# Fitting a minibinder to Na(+)-translocating NADH-quinone reductase subunit F

The surface covered by the binder consisted of a short stretch of helix, several loops and a little of one strand. It belonged to an archaeal Na(+)-translocating NADH-quinone reductase subunit F, possibly a single domain of that protein. The 67-residue minibinder met it with an N-terminal loop and two helices.

Target sequence: MPKVTFKNDNLTVECPAGTKLVDLAEQKGAAVNFSCKEGVCLTCLVNVVSGSENLNARTENEASTLEAFGAQPNQRLACQIVVNGDCVIETVG

Starting binder: SPKIDVSKLDIKPEQLEREAAFYKRNIDKLRDRLKDAKKAGDKDLAKKAQDLIDINEQIYDYILDQL

A model of the two together, with the target as the first chain:
């Protein structure tokens, strides 16, 4: 099963492949904050420390928002992430 | 202008100053992005940058009110 590490929380949890990161983070009380959940704000901005290849691709809204912001390649909007394998996530703030 | 519902933000009191700094940095970076987009004539990018500025300013103002 995929293992997600929330680095800010020192928390590693297992989840089924295809799990929405937002659902997992809220269930476990992780530090990452959410607001729009539509990929149009920066509230859930995270660094993907490792495992980017194990996540879904940036969604259209996410990609547009991150381009406007000038985000780094390893940055994602956590509300748009679907987990398919092991990864390590940390907040940018 | 886009509006965000700040009442759903769960920012702990001990994190308010750190979060304020984060949104301030976002706004500063986005204002530079907006300036560059306007110089390039990229109207789509300029609108997206402005919308993000508006959202981040709403959150920043909310955090400042909590301090």
């Amino acid at each position: 099963m995929p293992k997600v590490t929330f680095k800010n929380d020192n928390l590693t949890v297992e989840c089924p492949a295809g799990t929405k990161l937002v659902d997992l983070a809220e269930q476990k009380g992780a530090a990452v904050n959410f607001s729009c959940k539509e990929g149009v704000c920066l509230t859930c901005l995270v660094n993907v420390v490792s495992g980017s290849e194990n996540l879904n691709a940036r969604t259209e809204n996410e990609a547009s928002t991150l381009e406007a912001f000038g985000a780094q390649p390893n940055q994602r909007l956590a509300c748009q992430i679907v987990v398919n394998g092991d990864c390590v996530i940390e907040t940018v703030g | 202008s886009p509006k965000i519902d700040v009442s759903k933000l769960d920012i702990k009191p001990e994190q308010l100053e750190r979060e304020a700094a984060f949104y301030k940095r976002n706004i500063d970076k986005l204002r530079d992005r907006l300036k560059d987009a306007k110089k390039a004539g990229d109207k789509d990018l300029a609108k997206k940058a402005q919308d993000l500025i508006d959202i981040n300013e709403q959150i920043y103002d909310y955090i400042l009110d909590q301090l």

All structures and binding effects described here were computed from models of the interface, and none was measured. Each variant was built on the best design so far, called the reference, and compared with it. Mutated positions always belong to the binder.

## The two helices

For the binder carrying F to M at position 22, predicted association with the target was on par with the reference. In the first helix, F22 had rested against target L45, V92 and G93. Methionine met target T43 instead, and the binder shifted, gaining hydrogen bonds to target S35 while losing one to G70. These changes may have offset each other, and phenylalanine stayed.

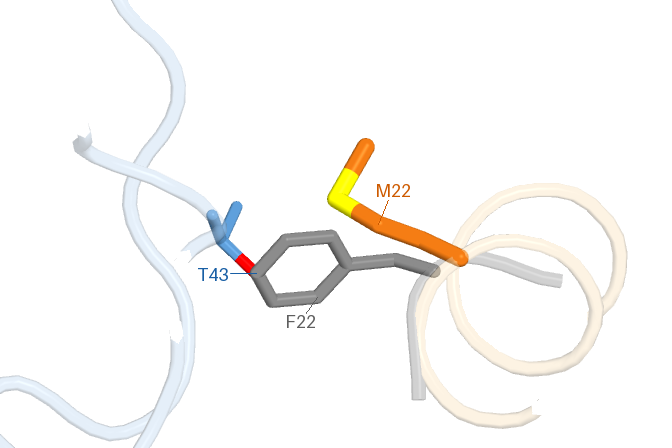
F to M at position 22 beside target T43, with the old binder laid onto the new pose, the old side chain gray, the new one orange and the target blue. These views use one predicted model apiece and draw its polar contacts as dashes; the text goes by what most predictions agree on, which may be fewer bonds.

Against the reference, L to Y at position 52 was predicted to lose heavily on binding. Leucine in the second helix had packed against target T65, whereas the tyrosine variant could not be placed reliably. The site probably lacked room for a large ring, and the mutation was dropped.

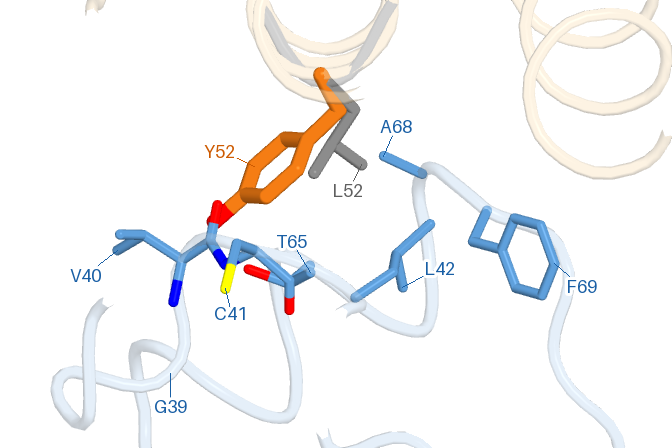
L to Y at position 52, laid onto the earlier pose, near target L42, T65, A68 and F69.

In silico, K to E at position 29 lowered affinity sharply. Lysine had touched target F69 and G70 and hydrogen-bonded to the G70 backbone; glutamate kept only the F69 contact. The first variant had lost that bond without penalty, so the reversed charge, a poor partner for backbone carbonyls, may have mattered more. Lysine stayed.

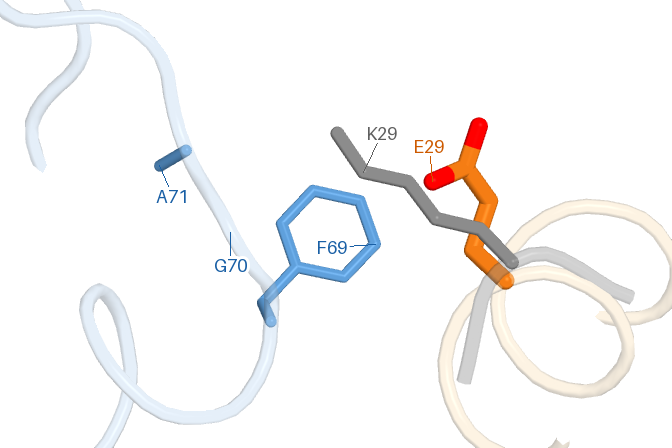
K to E at position 29, with target F69, G70 and A71.

When K to Y at position 48 and A to Y at position 49 were introduced together, modelled binding declined steeply. Binder K48 had hydrogen-bonded to target S64, and A49 had just grazed target A68. No dependable pose emerged for the pair, which was discarded. Crowding was plausible, but neither tyrosine could be blamed alone.

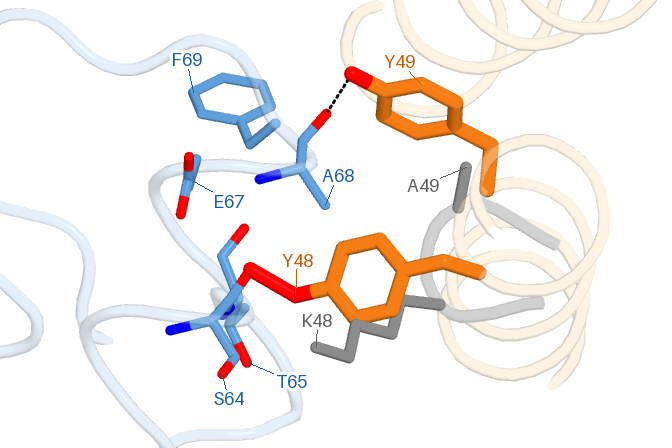
K to Y at position 48 and A to Y at position 49, facing target S64, E67 and A68.

Predicted affinity for the variant with N to W at position 56 went far down. Asparagine had only brushed target L42. Tryptophan lay against target C41, L42 and F69 and hydrogen-bonded to the V40 backbone, but the binder moved. Its first helix lost contacts, and its D10 approached the like-charged target E26. The local gain apparently cost too much elsewhere, so asparagine remained.

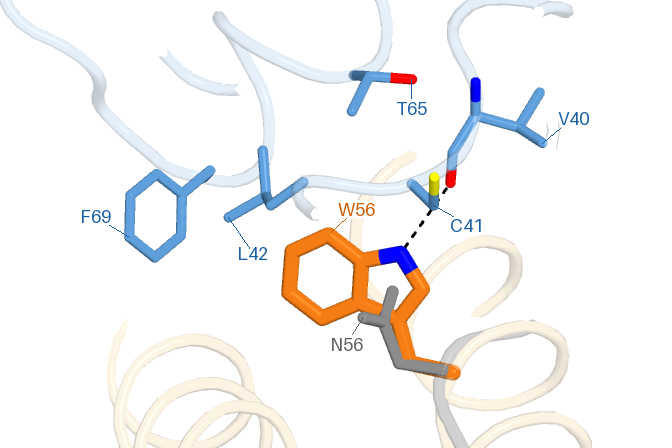
N to W at position 56 among target V40, C41, L42 and F69, with the old binder laid onto the new pose.

With R to I at position 25, computed association was disfavored relative to the reference. Arginine had scarcely reached target G93, and isoleucine made no lasting contact. So small a difference did not explain the loss. Arginine was retained.

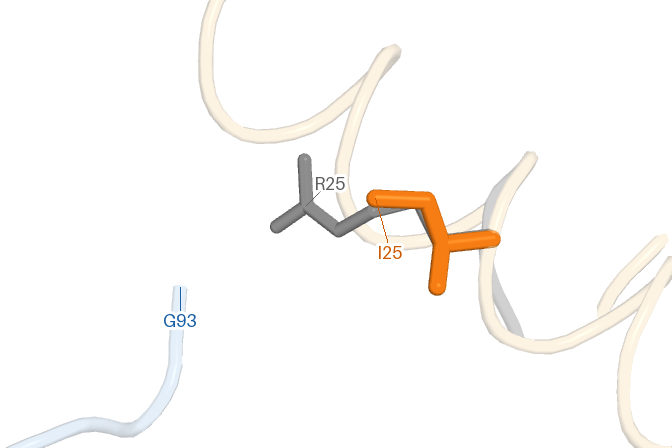
R to I at position 25, with target G93.

## The N-terminal loop and the target around S35

Against the reference, I to Q at position 4 was predicted to tie on binding. Isoleucine had leaned on target S35, whereas the glutamine amide hydrogen-bonded to it. Elsewhere, binder L45 left target E67. Either kind of contact with the serine seemed acceptable here, and the reference was unchanged.

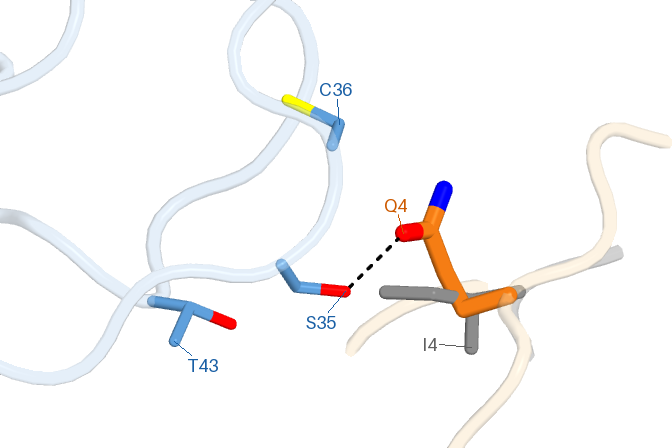
I to Q at position 4, near target S35, C36 and T43.

In silico, L to T at position 9 raised affinity. Leucine had only skimmed target F34, S35 and T43, but threonine settled against S35 and hydrogen-bonded to it. Binder D10 gained a backbone-to-backbone hydrogen bond with target F34, and binder I4 and I11 met target C36 and N33, respectively. Although binder K29 and L45 lost some packing, a small polar side chain appeared to seat the loop better. This variant became the reference.

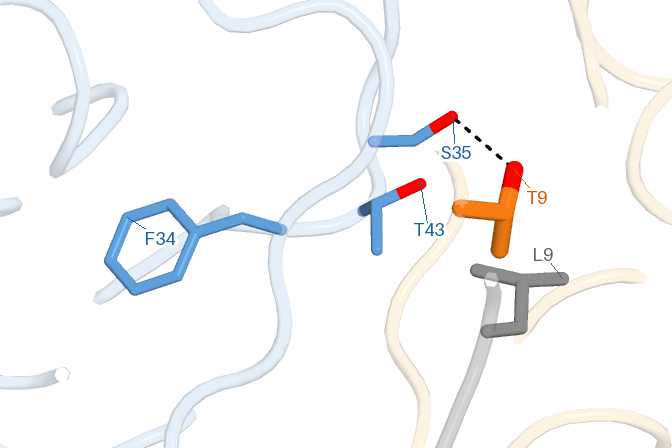
L to T at position 9, with target F34, S35 and T43.

When T to L at position 9 and L to I at position 52 were introduced, predicted binding declined. Leucine still touched target S35 but could not offer a side-chain hydrogen bond, and neighboring loop contacts disappeared. Binder L52 had by now been contacting target L42, T65 and F69, of which isoleucine kept only T65. Either mutation could have contributed, and neither was kept.

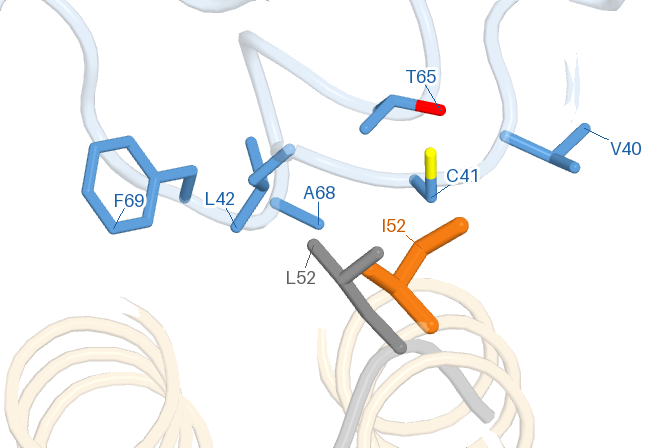
L to I at position 52, among target L42, T65 and F69.

Predicted affinity went down for the variant with I to F at position 4 and Q to F at position 15. Position 4 kept its contact with target C36. Binder Q15 had hydrogen-bonded to target N33 and the A31 backbone, whereas phenylalanine merely rested on A31. Losing those bonds was a plausible cause, though the mutations were not separated. Both were dropped.

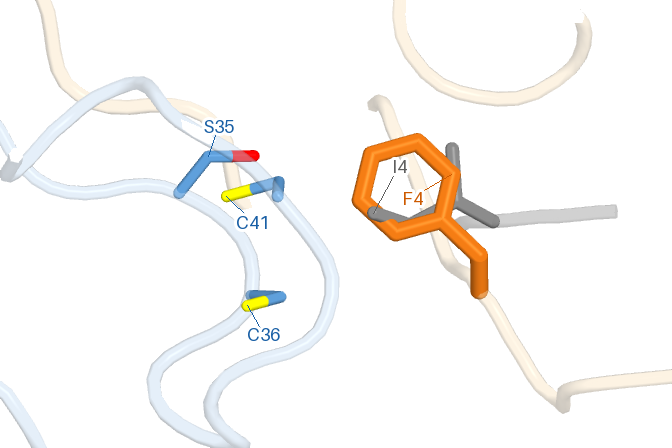
I to F at position 4, with target S35, C36 and C41.

For the binder carrying K to Y at position 8, modelled association was less favorable than for the reference. Lysine had glanced off target F34 and S35, and tyrosine hardly reached N33. However, binder T9 lost its hold on target S35, and binder I4 left target C36. The mutation seemed to unsettle its neighbors and was not kept.

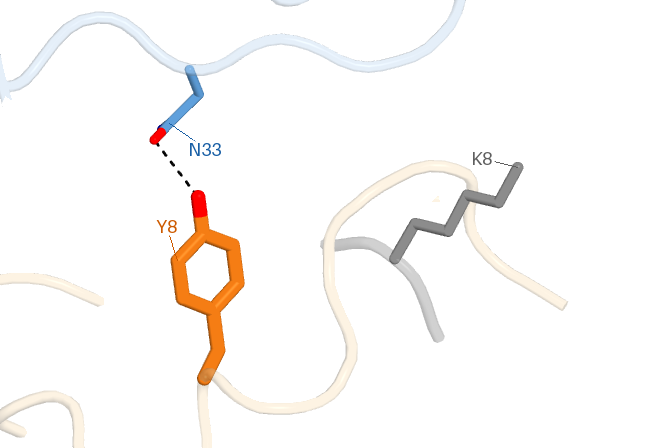
K to Y at position 8 near target N33, with the old binder laid onto the new pose.

## The target loop from S35 to T43

Against the reference, F to M at position 22 together with Y to H at position 23 was predicted to win on binding. Methionine exchanged target L45, V92 and G93 for T43. Histidine preserved tyrosine's packing and hydrogen bond with target T43, though not the bond to its backbone, and binder E19 gained contact with target N33. Methionine alone had tied in an earlier background, suggesting that the smaller polar ring, or the combination, helped. Both mutations were carried forward.

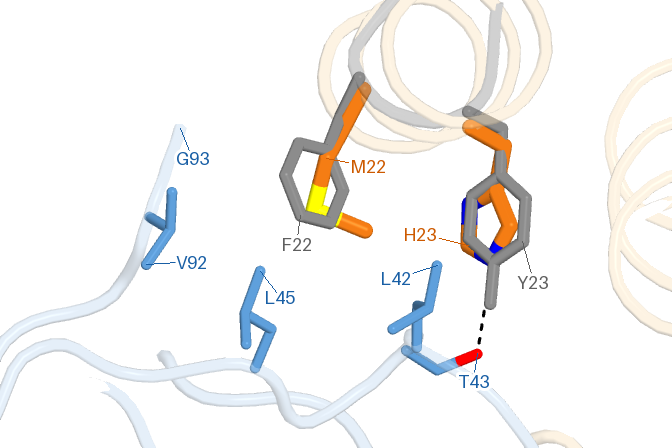
F to M at position 22 and Y to H at position 23, with target T43, L45, V92 and G93.

In silico, T to L at position 9, this time alone, greatly lowered affinity. Packing on target S35 survived, but the hydrogen bond to it vanished, as did the backbone bond between binder D10 and target F34. This isolated the value of threonine and suggested that nonpolar contact was a poor substitute for its compact, polar fit. T9 stayed.

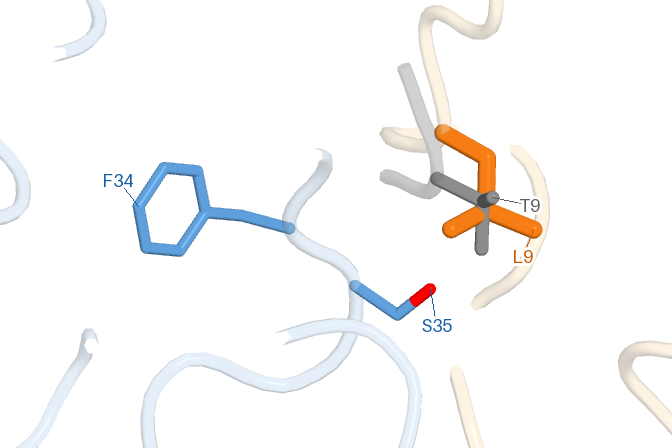
T to L at position 9, beside target F34 and S35.

## The end of the target helix

When L to H at position 45 was introduced, computed binding held steady. Leucine had touched target A68, while histidine found no consistent partner. That contact evidently contributed little, and the reference was unchanged.

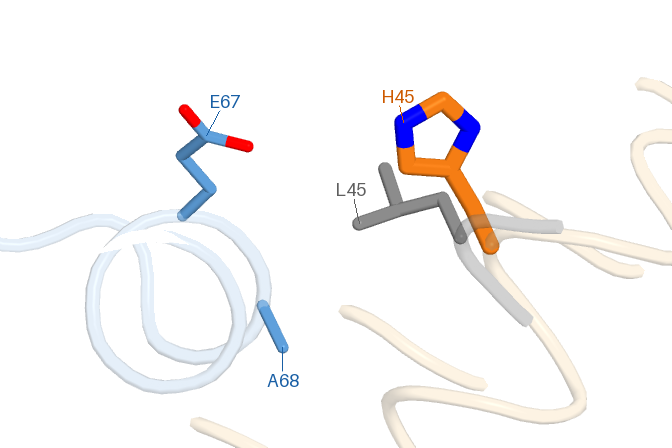
L to H at position 45, with target E67 and A68.

Predicted affinity for the variant with L to V at position 30 went up. Both side chains lay against target F69, and the differences appeared elsewhere. Binder L45, L52 and N56 gained contacts with target E67, A68 and C41, respectively, while binder N26 left target L42. The shorter side chain may have let the second helix settle closer. Valine entered the reference.

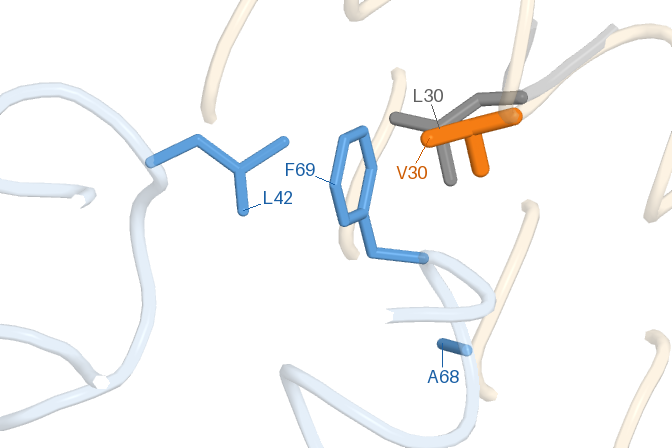
L to V at position 30, near target L42, A68 and F69.

With R to V at position 33, predicted association matched the reference. Arginine had hydrogen-bonded to the backbone of target E67 and A68 and covered F69 and G70, whereas valine made only faint contact. The contacts did not explain the tie, although exposed hydrogen bonds often yield little because water competes for them. Arginine remained.

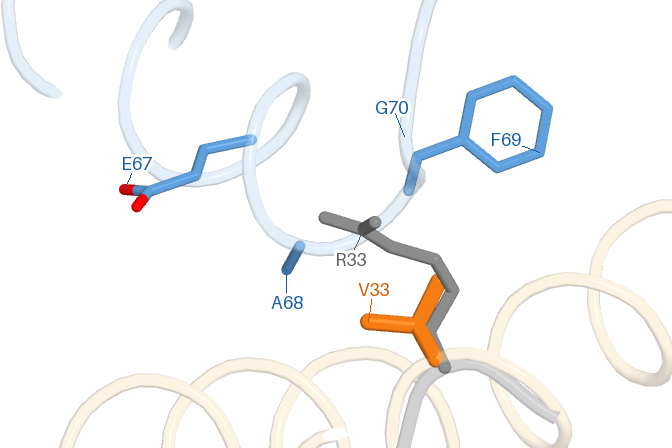
R to V at position 33, with target E67, A68, F69 and G70.

## The target loop from N33 to C41

Against the reference, T to Q at position 9 was expected to lose on binding. Like threonine, glutamine touched target S35 and hydrogen-bonded to it, so a hydrogen bond alone was not enough. Its longer, more flexible side chain perhaps cost more to hold in place. Threonine was retained.

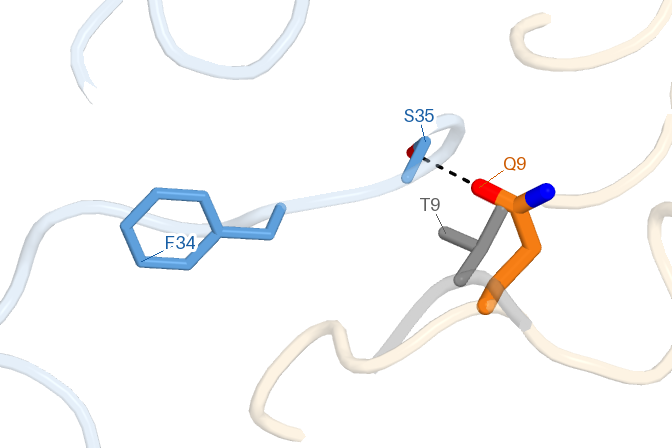
T to Q at position 9, beside target F34 and S35.

In silico, I to G at position 11 combined with I to V at position 55 lowered affinity. Glycine gave up the packing on target N33, and valine kept target C41 but no longer reached V40. Binder I59 also left target S35. Reduced packing or a floppier loop could have been responsible, but the two mutations' shares were unknown. The pair was discarded.

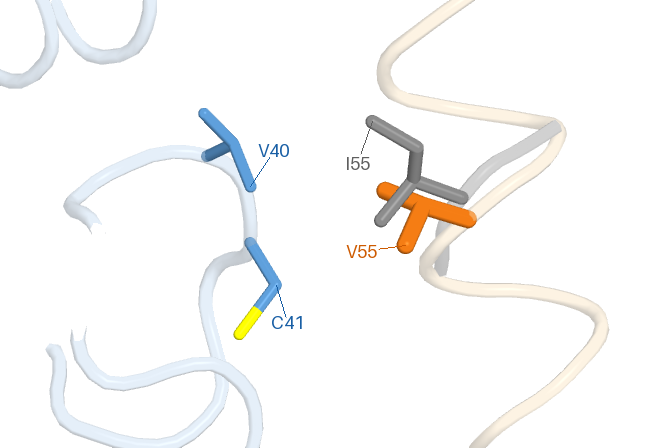
I to V at position 55, with target V40 and C41.

When D to N at position 10 was introduced, predicted binding stayed about level. The backbone hydrogen bond to target F34 gave way to marginal contact with N33 and F34. That bond therefore seemed dispensable, suggesting that the benefit of binder T9 did not rest on it. Aspartate stayed.

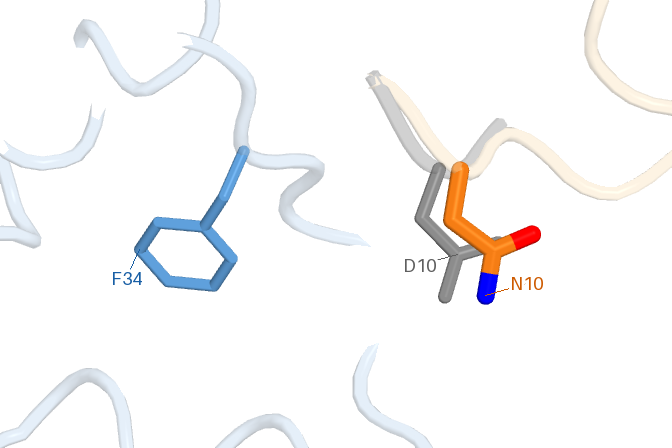
D to N at position 10, with target F34.

## The whole interface

The best design carried L to T at position 9, F to M at position 22, Y to H at position 23 and L to V at position 30. It was predicted to bind far better than the start, with a confidently modelled interface.

Final binder: SPKIDVSKTDIKPEQLEREAAMHKRNIDKVRDRLKDAKKAGDKDLAKKAQDLIDINEQIYDYILDQL

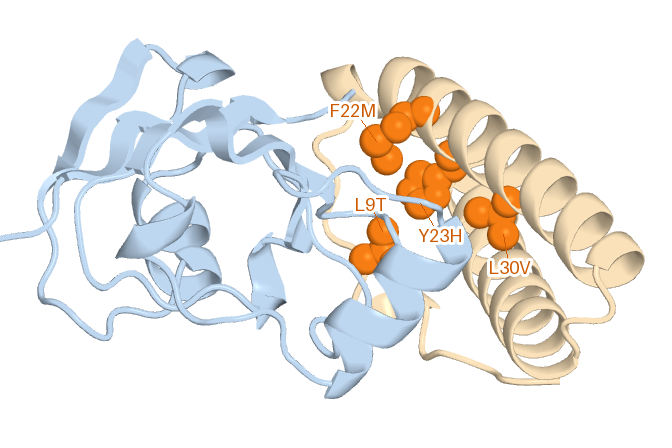
The final complex, with the target pale blue, the binder pale orange and the side chains that differ from the start as orange spheres.

Along target N33 to S35, the predictions favored a closely fitted, largely polar partner. Threonine at binder position 9 outdid both leucine and glutamine against S35, while binder Q15 and E19 hydrogen-bonded to N33 and I11 packed against it. Near target T43, they favored a hydrogen-bonding histidine at position 23 paired with methionine at position 22, which lay against target G93 in the final model.

Around target V40, C41, L42 and F69, the preferred design used modest aliphatic side chains: valine at position 30, leucine at 52 and isoleucine at 55. Beside them, the small binder N56 hydrogen-bonded to the backbone of target L42. Near the backbone of target G70, lysine at position 29 was strongly preferred to glutamate.

Positions 4, 10, 33 and 45 each tolerated a mutation without predicted gain. The predictions argued against large aromatic rings at positions 8, 52 and 56 or at 48 and 49 together, against isoleucine at 25, and against trimming 11 and 55 together. Overall, they favored side chains that let the loop and both helices sit on the target at once over bulk that added contacts at a single spot.